Client: How can a nanobody grip a mostly helical surface where greasy side chains sit among charged and polar ones? My target is an odorant binding protein from Dendrolimus.

Target sequence: MKIQIVVLFSILVVVSRAERTPYHLPEKETENLLQVGSQCLTETNVPTETWDAIKKDKYEHDDIYKKFLFCMMTKLEFVDDQGHPIKNKLYGTFKEDDLKKVIDKCGADPKGDTPVDVTYSFYKCCIDNTNIRIAI

Starting nanobody: EVQLQASGGGLVQPGGSLRLSCAASGIISRFNIMSWYRQAPGKQREVVATITSGGATAYQDSVEGRFTISRDMAKNTVYLQMNSLKPEDTAVYFCNALEFRGDVNSYWGQGTQVTVSS

Modelled complex:
Amino acid sequence: MKIQIVVLFSILVVVSRAERTPYHLPEKETENLLQVGSQCLTETNVPTETWDAIKKDKYEHDDIYKKFLFCMMTKLEFVDDQGHPIKNKLYGTFKEDDLKKVIDKCGADPKGDTPVDVTYSFYKCCIDNTNIRIAI
Amino acid sequence: EVQLQASGGGLVQPGGSLRLSCAASGIISRFNIMSWYRQAPGKQREVVATITSGGATAYQDSVEGRFTISRDMAKNTVYLQMNSLKPEDTAVYFCNALEFRGDVNSYWGQGTQVTVSS
């Protein structure tokens, strides 16, 4: 079956979606994601209640989670400081043609009033159009 | 059942040092990120330092250069070495572990009080 890579948009969301097909990253990329995640935890000071709400899918409009996602996506260089996808970085990571098509579709005109919102719009489109999760 | 036990708090003078310990009841390599948080009276709990399963660390700006997070895999223990302590570091310190196993699992230890006062 085709492997679809989504975790590079958000480690927490992909890991928490157990109904998705597991995808195992190489050790180096997994550590990079954890390192970026660890940096973004300190930068955004994600409240402890956020983890419980993510597990229960109750934070569909949580600004704290969207800021954490933006921190992740910019440090991974998947989006620029305006929240727009960086195509060459995304293609360097997602090499399958079907994943590149999702990136192109979702990245054409992501909507939002702020870079955080633009990033979330792109991320949600990608998640809704793929069926993988990173299994750490 | 995961259990985390934080210890090592106490009363110290400004400029002093303390080492906090967080002993886990199981193998800590199962945790993807372990962290120290602190909560000062009347303030929100905040992340102080993190360490990944691969050993990478990150620090809140106010403690970088003064605090060091580390671990001992054989003892299943995470440490916070706190140097050059300031009155602003006075808080209850908590350890946290995150495990990504299809879902995000978060585990907390009981807090240990650190008081920095003349």
């Amino acid at each position: 079956m085709k492997i679809q890579i989504v975790v590079l948009f958000s480690i927490l969301v992909v890991v928490s979606r157990a109904e998705r097909t597991p995808y195992h990253l190489p050790e180096k990329e997994t550590e990079n994601l954890l390192q970026v995640g660890s940096q973004c935890l300190t930068e955004t000071n994600v409240p402890t209640e956020t983890w419980d709400a993510i597990k229960k899918d109750k934070y569909e409009h949580d600004d704290i989670y969207k800021k954490f996602l933006f921190c992740m996506m910019t440090k991974l260089e998947f989006v620029d400081d305006q929240g727009h996808p960086i195509k060459n970085k995304l293609y360097g990571t997602f090499k399958e043609d079907d994943l590149k098509k999702v990136i192109d579709k979702c990245g054409a005109d992501p909507k939002g009033d702020t870079p955080v919102d633009v990033t979330y719009s792109f991320y949600k489109c990608c998640i809704d159009n793929t069926n993988i999760r990173i299994a750490i | 059942e995961v259990q985390l036990q934080a210890s090592g708090g106490g009363l110290v003078q400004p400029g002093g040092s303390l080492r906090l310990s967080c002993a886990a009841s199981g193998i800590i390599s199962r945790f993807n990120i372990m962290s120290w948080y602190r909560q000062a009276p009347g303030k929100q709990r905040e992340v102080v330092a993190t360490i990944t399963s691969g050993g990478a660390t990150a620090y809140q700006d106010s403690v970088e250069g003064r605090f060091t997070i580390s671990r001992d895999m054989a003892k299943n223990t995470v440490y916070l070495q706190m140097n050059s302590l300031k009155p602003e570091d006075t808080a209850v310190y908590f350890c946290n572990a995150l495990e990504f196993r299809g879902d995000v699992n978060s585990y907390w230890g009981q807090g240990t009080q650190v008081t920095v006062s003349s």

Consultant: It must cover the nonpolar groups without stranding the polar ones. Every structure and binding effect here is a computed guess, presumably reasonable, rather than a measurement. Numbering runs sequentially along each chain, and mutations are always in the binder.

Client: The first candidate has S53T in CDR2 and R101V in CDR3. S53 grazes target E31 and L34, while R101 has no lasting contact.

Consultant: Predicted binding is essentially unchanged, so the start remains the incumbent. Threonine grazes the same residues and valine finds no partner, which probably explains the tie.

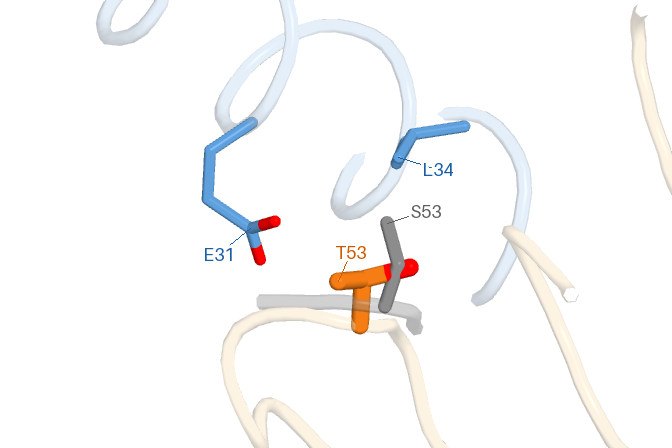
S53T beside target E31 and L34, with the old side chain gray, the new one orange and target residues blue. Throughout, dashed lines are the polar contacts of just the one model drawn; the text goes by what most predictions agree on, which may be fewer bonds.

Client: What about Y59F in CDR2 with S106K in CDR3? The originals brush target T42 and W51, respectively.

Consultant: The pair is predicted to destabilize the complex greatly. No reliable binding arrangement emerges, so contacts cannot tell us why.

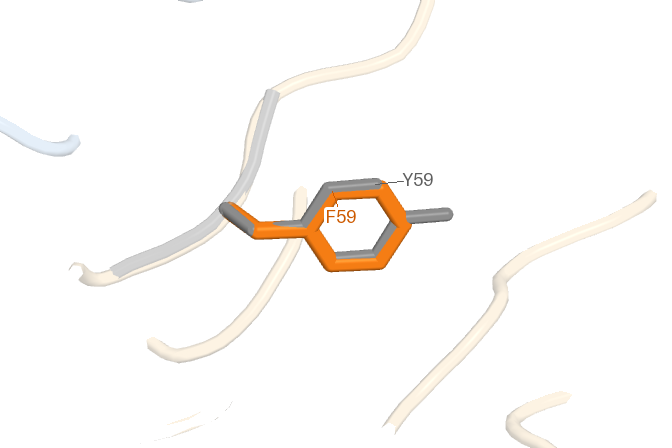
Y59F, with the variant laid onto the earlier pose.

Client: Next come F31Y in CDR1, A56S in CDR2, and N105G and S106D in CDR3. F31 has no steady partner, A56 rests on target Q35, and N105 and S106 skim target K55 and W51.

Consultant: This is expected to be a stronger binder and becomes the incumbent. Y31 settles against target T30, E31, L34 and I136, S56 keeps its partner, and G105 sits free. Salt bridges join binder D106 to target K55 and binder R30 to target E27. The added packing and charge pairing may outweigh the hydrogen bonds to target E31 lost as the pose shifts, though no mutation earns sole credit.

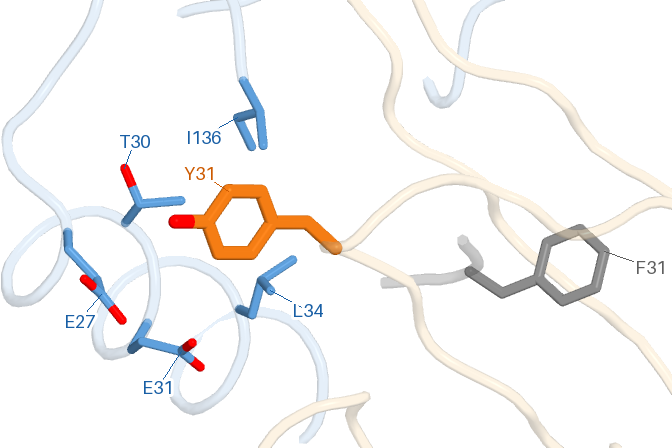
F31Y among target E27, T30, E31, L34 and I136, with the old binder laid onto the new pose.

Client: Suppose we add Y31N and, in CDR3, F100M, G102M and D103Y. Y31 holds that patch, F100 touches target I5, L34 and I136, and G102 hydrogen-bonds through its backbone to target R133 and I136. D103 is unengaged.

Consultant: That is expected to hurt. In a shifted pose, N31 loses target E31, M100 trades its packing for a backbone hydrogen bond with target I136, and M102 bonds only to target R133, which Y103 grazes. Losing the rings around target L34 is a plausible cost.

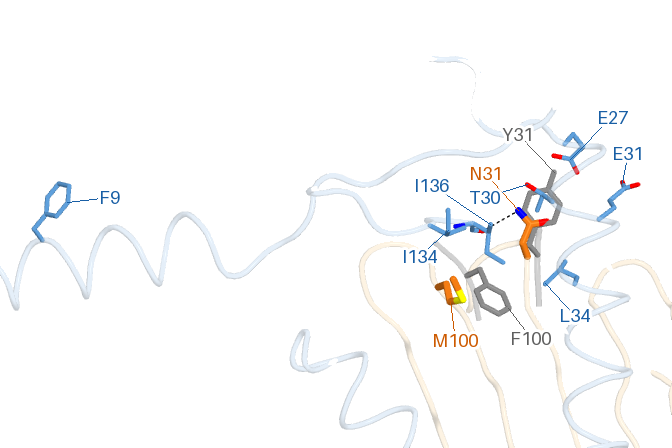
Y31N and F100M near target T30, E31, L34 and I136.

Client: And Y31F with F100V? Both existing rings lie against target L34 and I136.

Consultant: A much weaker binder is expected. F31 disengages, V100 retains only target I136, and the shifted binder loses its salt bridge to target E27. Valine may be too short to span the patch, and the missing hydroxyl could also matter.

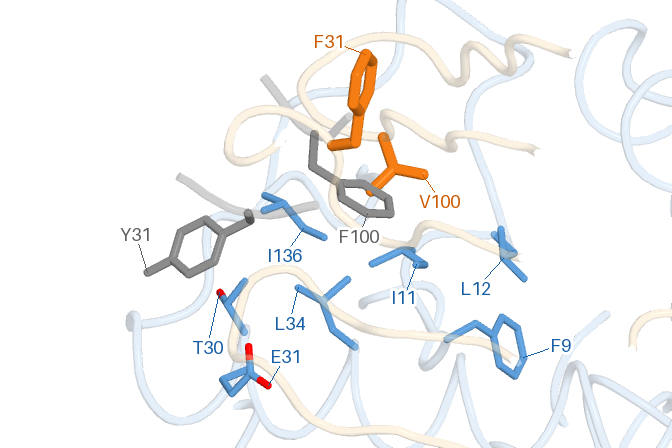
F100V and Y31F near target T30, E31, L34 and I136.

Client: How do A58R in CDR2 and G105V fare? A58 sits against target Q39 and T42, and G105 has no regular contact.

Consultant: They are predicted to destabilize the complex severely. The nanobody docks differently, with R58 hydrogen-bonding to the target's N32 and leaning on its Q35, and V105 just reaching target T48. Arginine may not fit where alanine does.

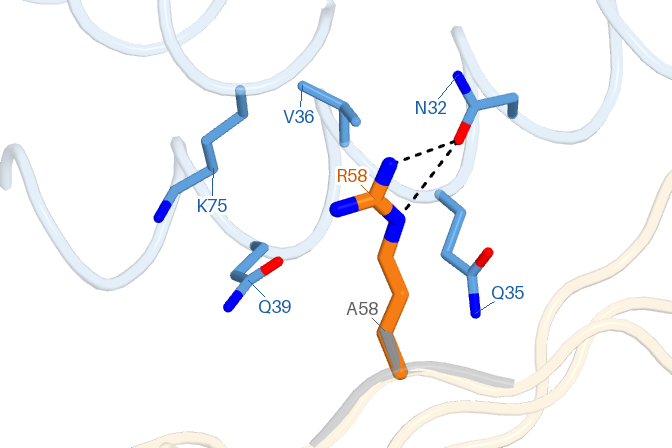
A58R near target N32, Q35 and Q39, with the old binder laid onto the new pose.

Client: Consider Y31F, V104I, G105N and D106S. Y31 covers the target's L34 patch, D106 pairs with target K55, and the other two lack steady partners.

Consultant: Expect a weaker binder. I104 gains packing against target W51, but F31 lets go, while N105 and S106 only skim target K55 and W51. Both salt bridges vanish as the pose shifts, and the extra hydrophobic contact apparently cannot compensate.

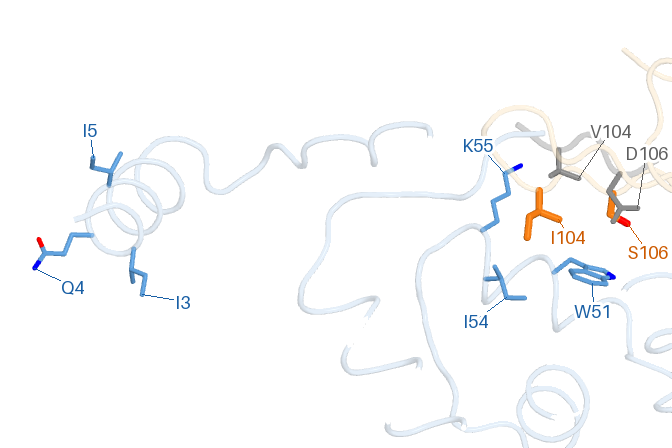
V104I and D106S near target W51, I54 and K55.

Client: What of Y31F, Y59V, F100W and G102A? Y31 and F100 share target L34 and I136, Y59 brushes target T42, and G102 bonds to target R133 and I136.

Consultant: These are expected to hurt badly. F31 stays engaged, W100 reaches target L34, W51 and I136, and V59 still brushes target T42. A102 loses the backbone bonds, but the contacts do not clearly explain so large a drop.

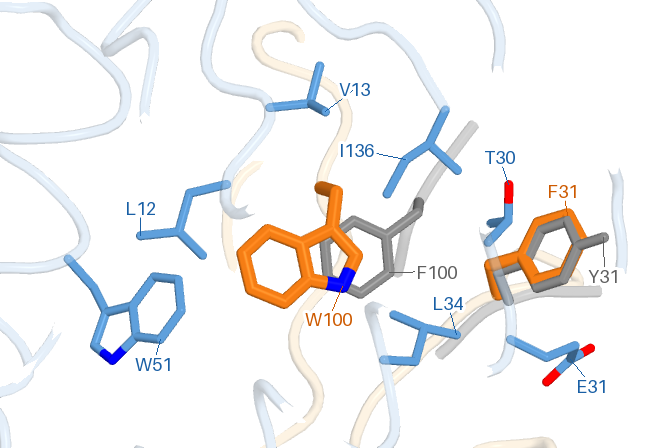
F100W and Y31F near target E31, L34, W51 and I136, with the old binder laid onto the new pose.

Client: Then T50L in CDR2 with L98F in CDR3? T50 hydrogen-bonds to target S38 and touches target T42, while L98 just reaches target L41.

Consultant: The prediction is a strongly destabilized complex, with no trustworthy pose. Leucine cannot make threonine's side-chain hydrogen bond, and both larger residues might crowd the helix.

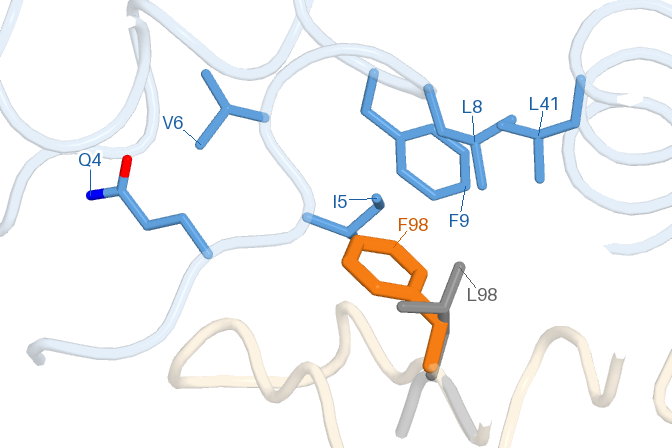
L98F near target I5, F9 and L41, with the variant laid onto the earlier pose.

Client: Another candidate combines R30Q, F100M, D103R and D106K. R30 and D106 pair with target E27 and K55, F100 covers target I5, L34 and I136, and D103 is free.

Consultant: It is expected to be a far weaker binder and cannot be placed reliably. Likely reasons include removing both charge pairs and putting a lysine near target K55.

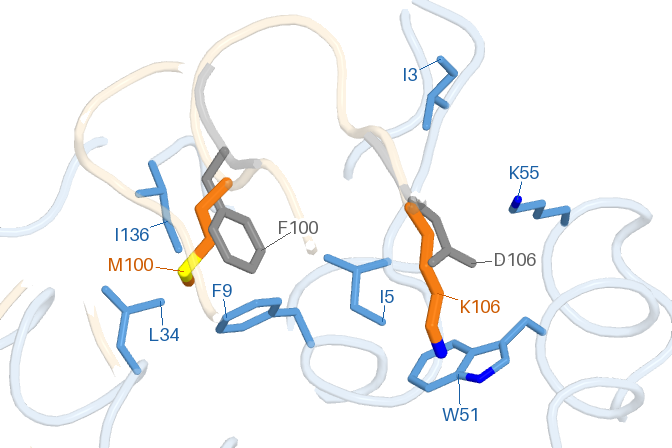
F100M and D106K near target L34, K55 and I136, with the variant laid onto the earlier pose.

Client: How about Y31F, A58E, G105T and Y107F? Y31 lies on the target's L34 patch and A58 on its Q39 and T42. Neither CDR3 residue holds a contact.

Consultant: This set is expected to hurt greatly, leaving no dependable pose to inspect. Glutamate may suit alanine's close quarters poorly, but that is conjecture.

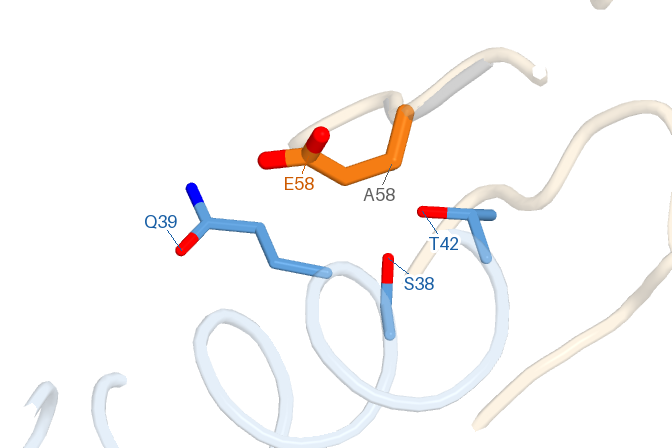
A58E near target S38, Q39 and T42, with the variant laid onto the earlier pose.

Client: And Y31F, A58S, R101G and G102D? Y31 and A58 have those same partners, R101 grazes target I136, and G102 bonds to target R133 and I136.

Consultant: They are predicted to destabilize the complex. F31 stays packed and G101 still grazes target I136, but D102 loses the backbone bonds, and binder S58 and T50 both lose target T42. Giving these up for little in return may be the cost.

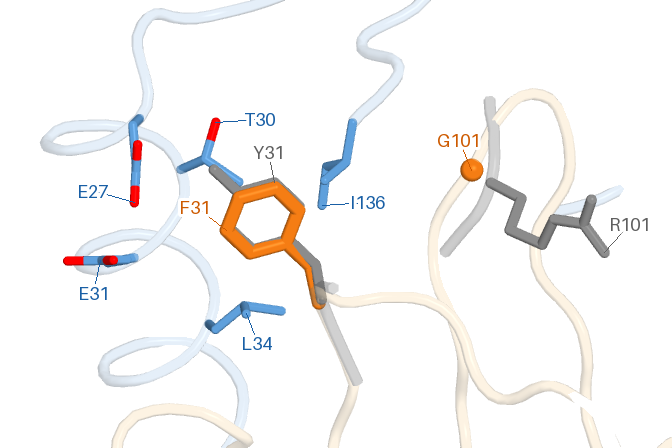
Y31F and R101G near target E27, T30, E31, L34 and I136.

Client: What happens with L98G and G102P? L98 lightly touches target L41, and G102 makes those backbone bonds.

Consultant: The pair is predicted to stabilize the complex, giving a new incumbent. G98 only skims target K55, and P102 target K56 and R133. As the pose shifts, binder F100 gains target K55, and framework V47 exchanges target N45 for L41. The backbone bonds at position 102 thus appear dispensable. Perhaps glycine makes room while proline stiffens the loop, though their effects cannot be separated.

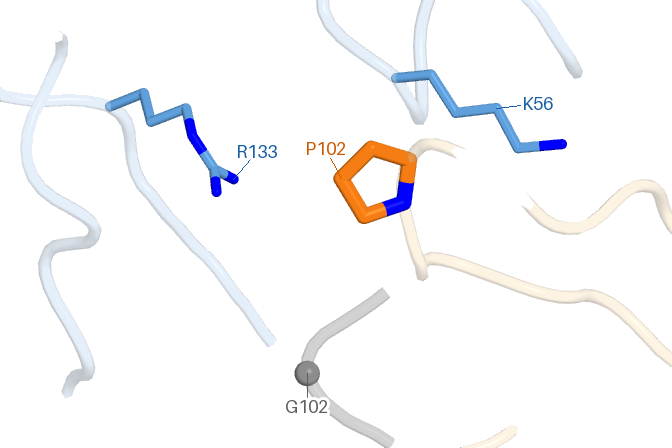
G102P near target K56 and R133, with the old binder laid onto the new pose.

Client: From there, consider Y31F, N32R, S53V and Y59F. Y31 contacts target E27, T30, L34 and I136. Binder N32 grazes target L34, S53 target E31 and L34, and Y59 target T42.

Consultant: This candidate is expected to be a weaker binder. R32 lies against target L34 and I136 and bonds to the latter's backbone, while V53 and F59 remain marginal. However, F31 disengages, binder F100 leaves target L34, and the salt bridge to target E27 breaks, probably outweighing the gains.

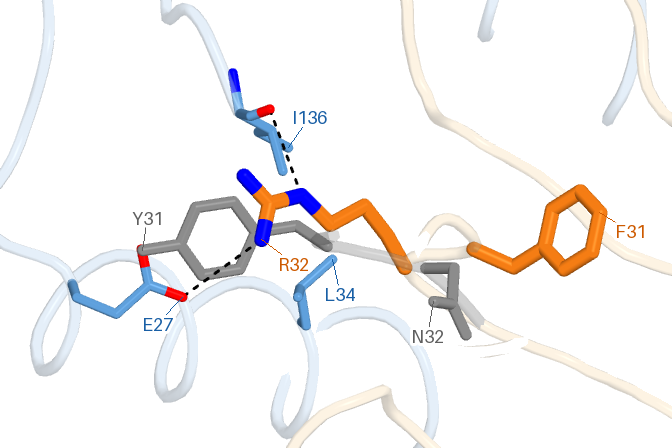
Y31F and N32R near target E27, L34 and I136, with the old binder laid onto the new pose.

Client: What about I33V in CDR1 with R101L? I33 rests on target L34, and R101 has no stable partner.

Consultant: They are expected to hurt a great deal. V33 still meets target L34 and L101 brushes target I136, but the pose shifts, separating binder Y37 from target T48 and binder F100 from target K55. Either mutation might alter how the loops seat.

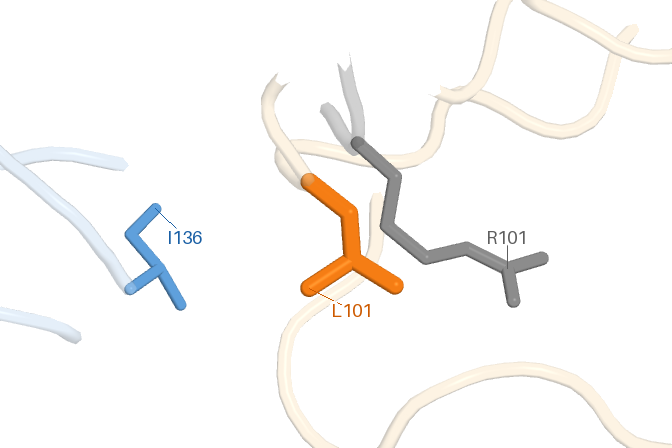
R101L beside target I136.

Client: Which design comes out best overall?

Consultant: The one carrying F31Y, A56S, L98G, G102P, N105G and S106D. It is expected to be a much stronger binder than the start, and its interface is confidently predicted.

Final sequence: EVQLQASGGGLVQPGGSLRLSCAASGIISRYNIMSWYRQAPGKQREVVATITSGGSTAYQDSVEGRFTISRDMAKNTVYLQMNSLKPEDTAVYFCNAGEFRPDVGDYWGQGTQVTVSS

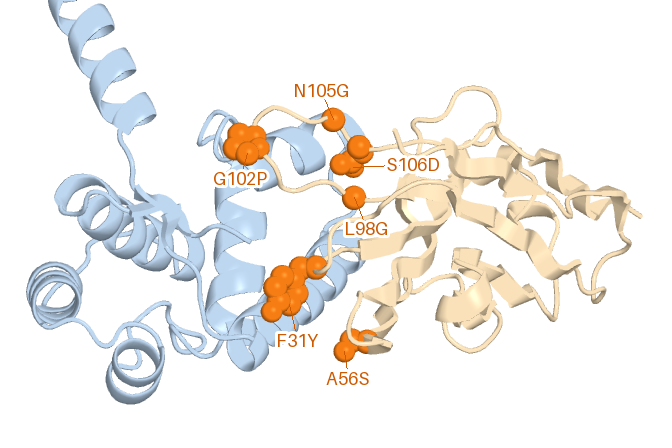
The final complex, with the target pale blue, the binder pale orange and side chains that differ from the start as orange spheres.

Client: So what does this target want from a binder?

Consultant: The predictions favor aromatic rings at binder positions 31 and 100 over target L34 and I136, with I33 alongside. Tyrosine at 31 engages more consistently than phenylalanine, although it never changes alone. Binder R30 and D106 supply opposite charges for target E27 and K55. Small residues at binder 56 and 58 fit against the helix at target Q35, S38 and Q39. From the framework, V47 covers target L41 and T42, while Y37, R45 and W108 surround target T48. In CDR3, G98 and P102 are favored together.

The predictions disfavor combinations that remove those rings, break the charge pairs or put bulky side chains at binder 50 or 58.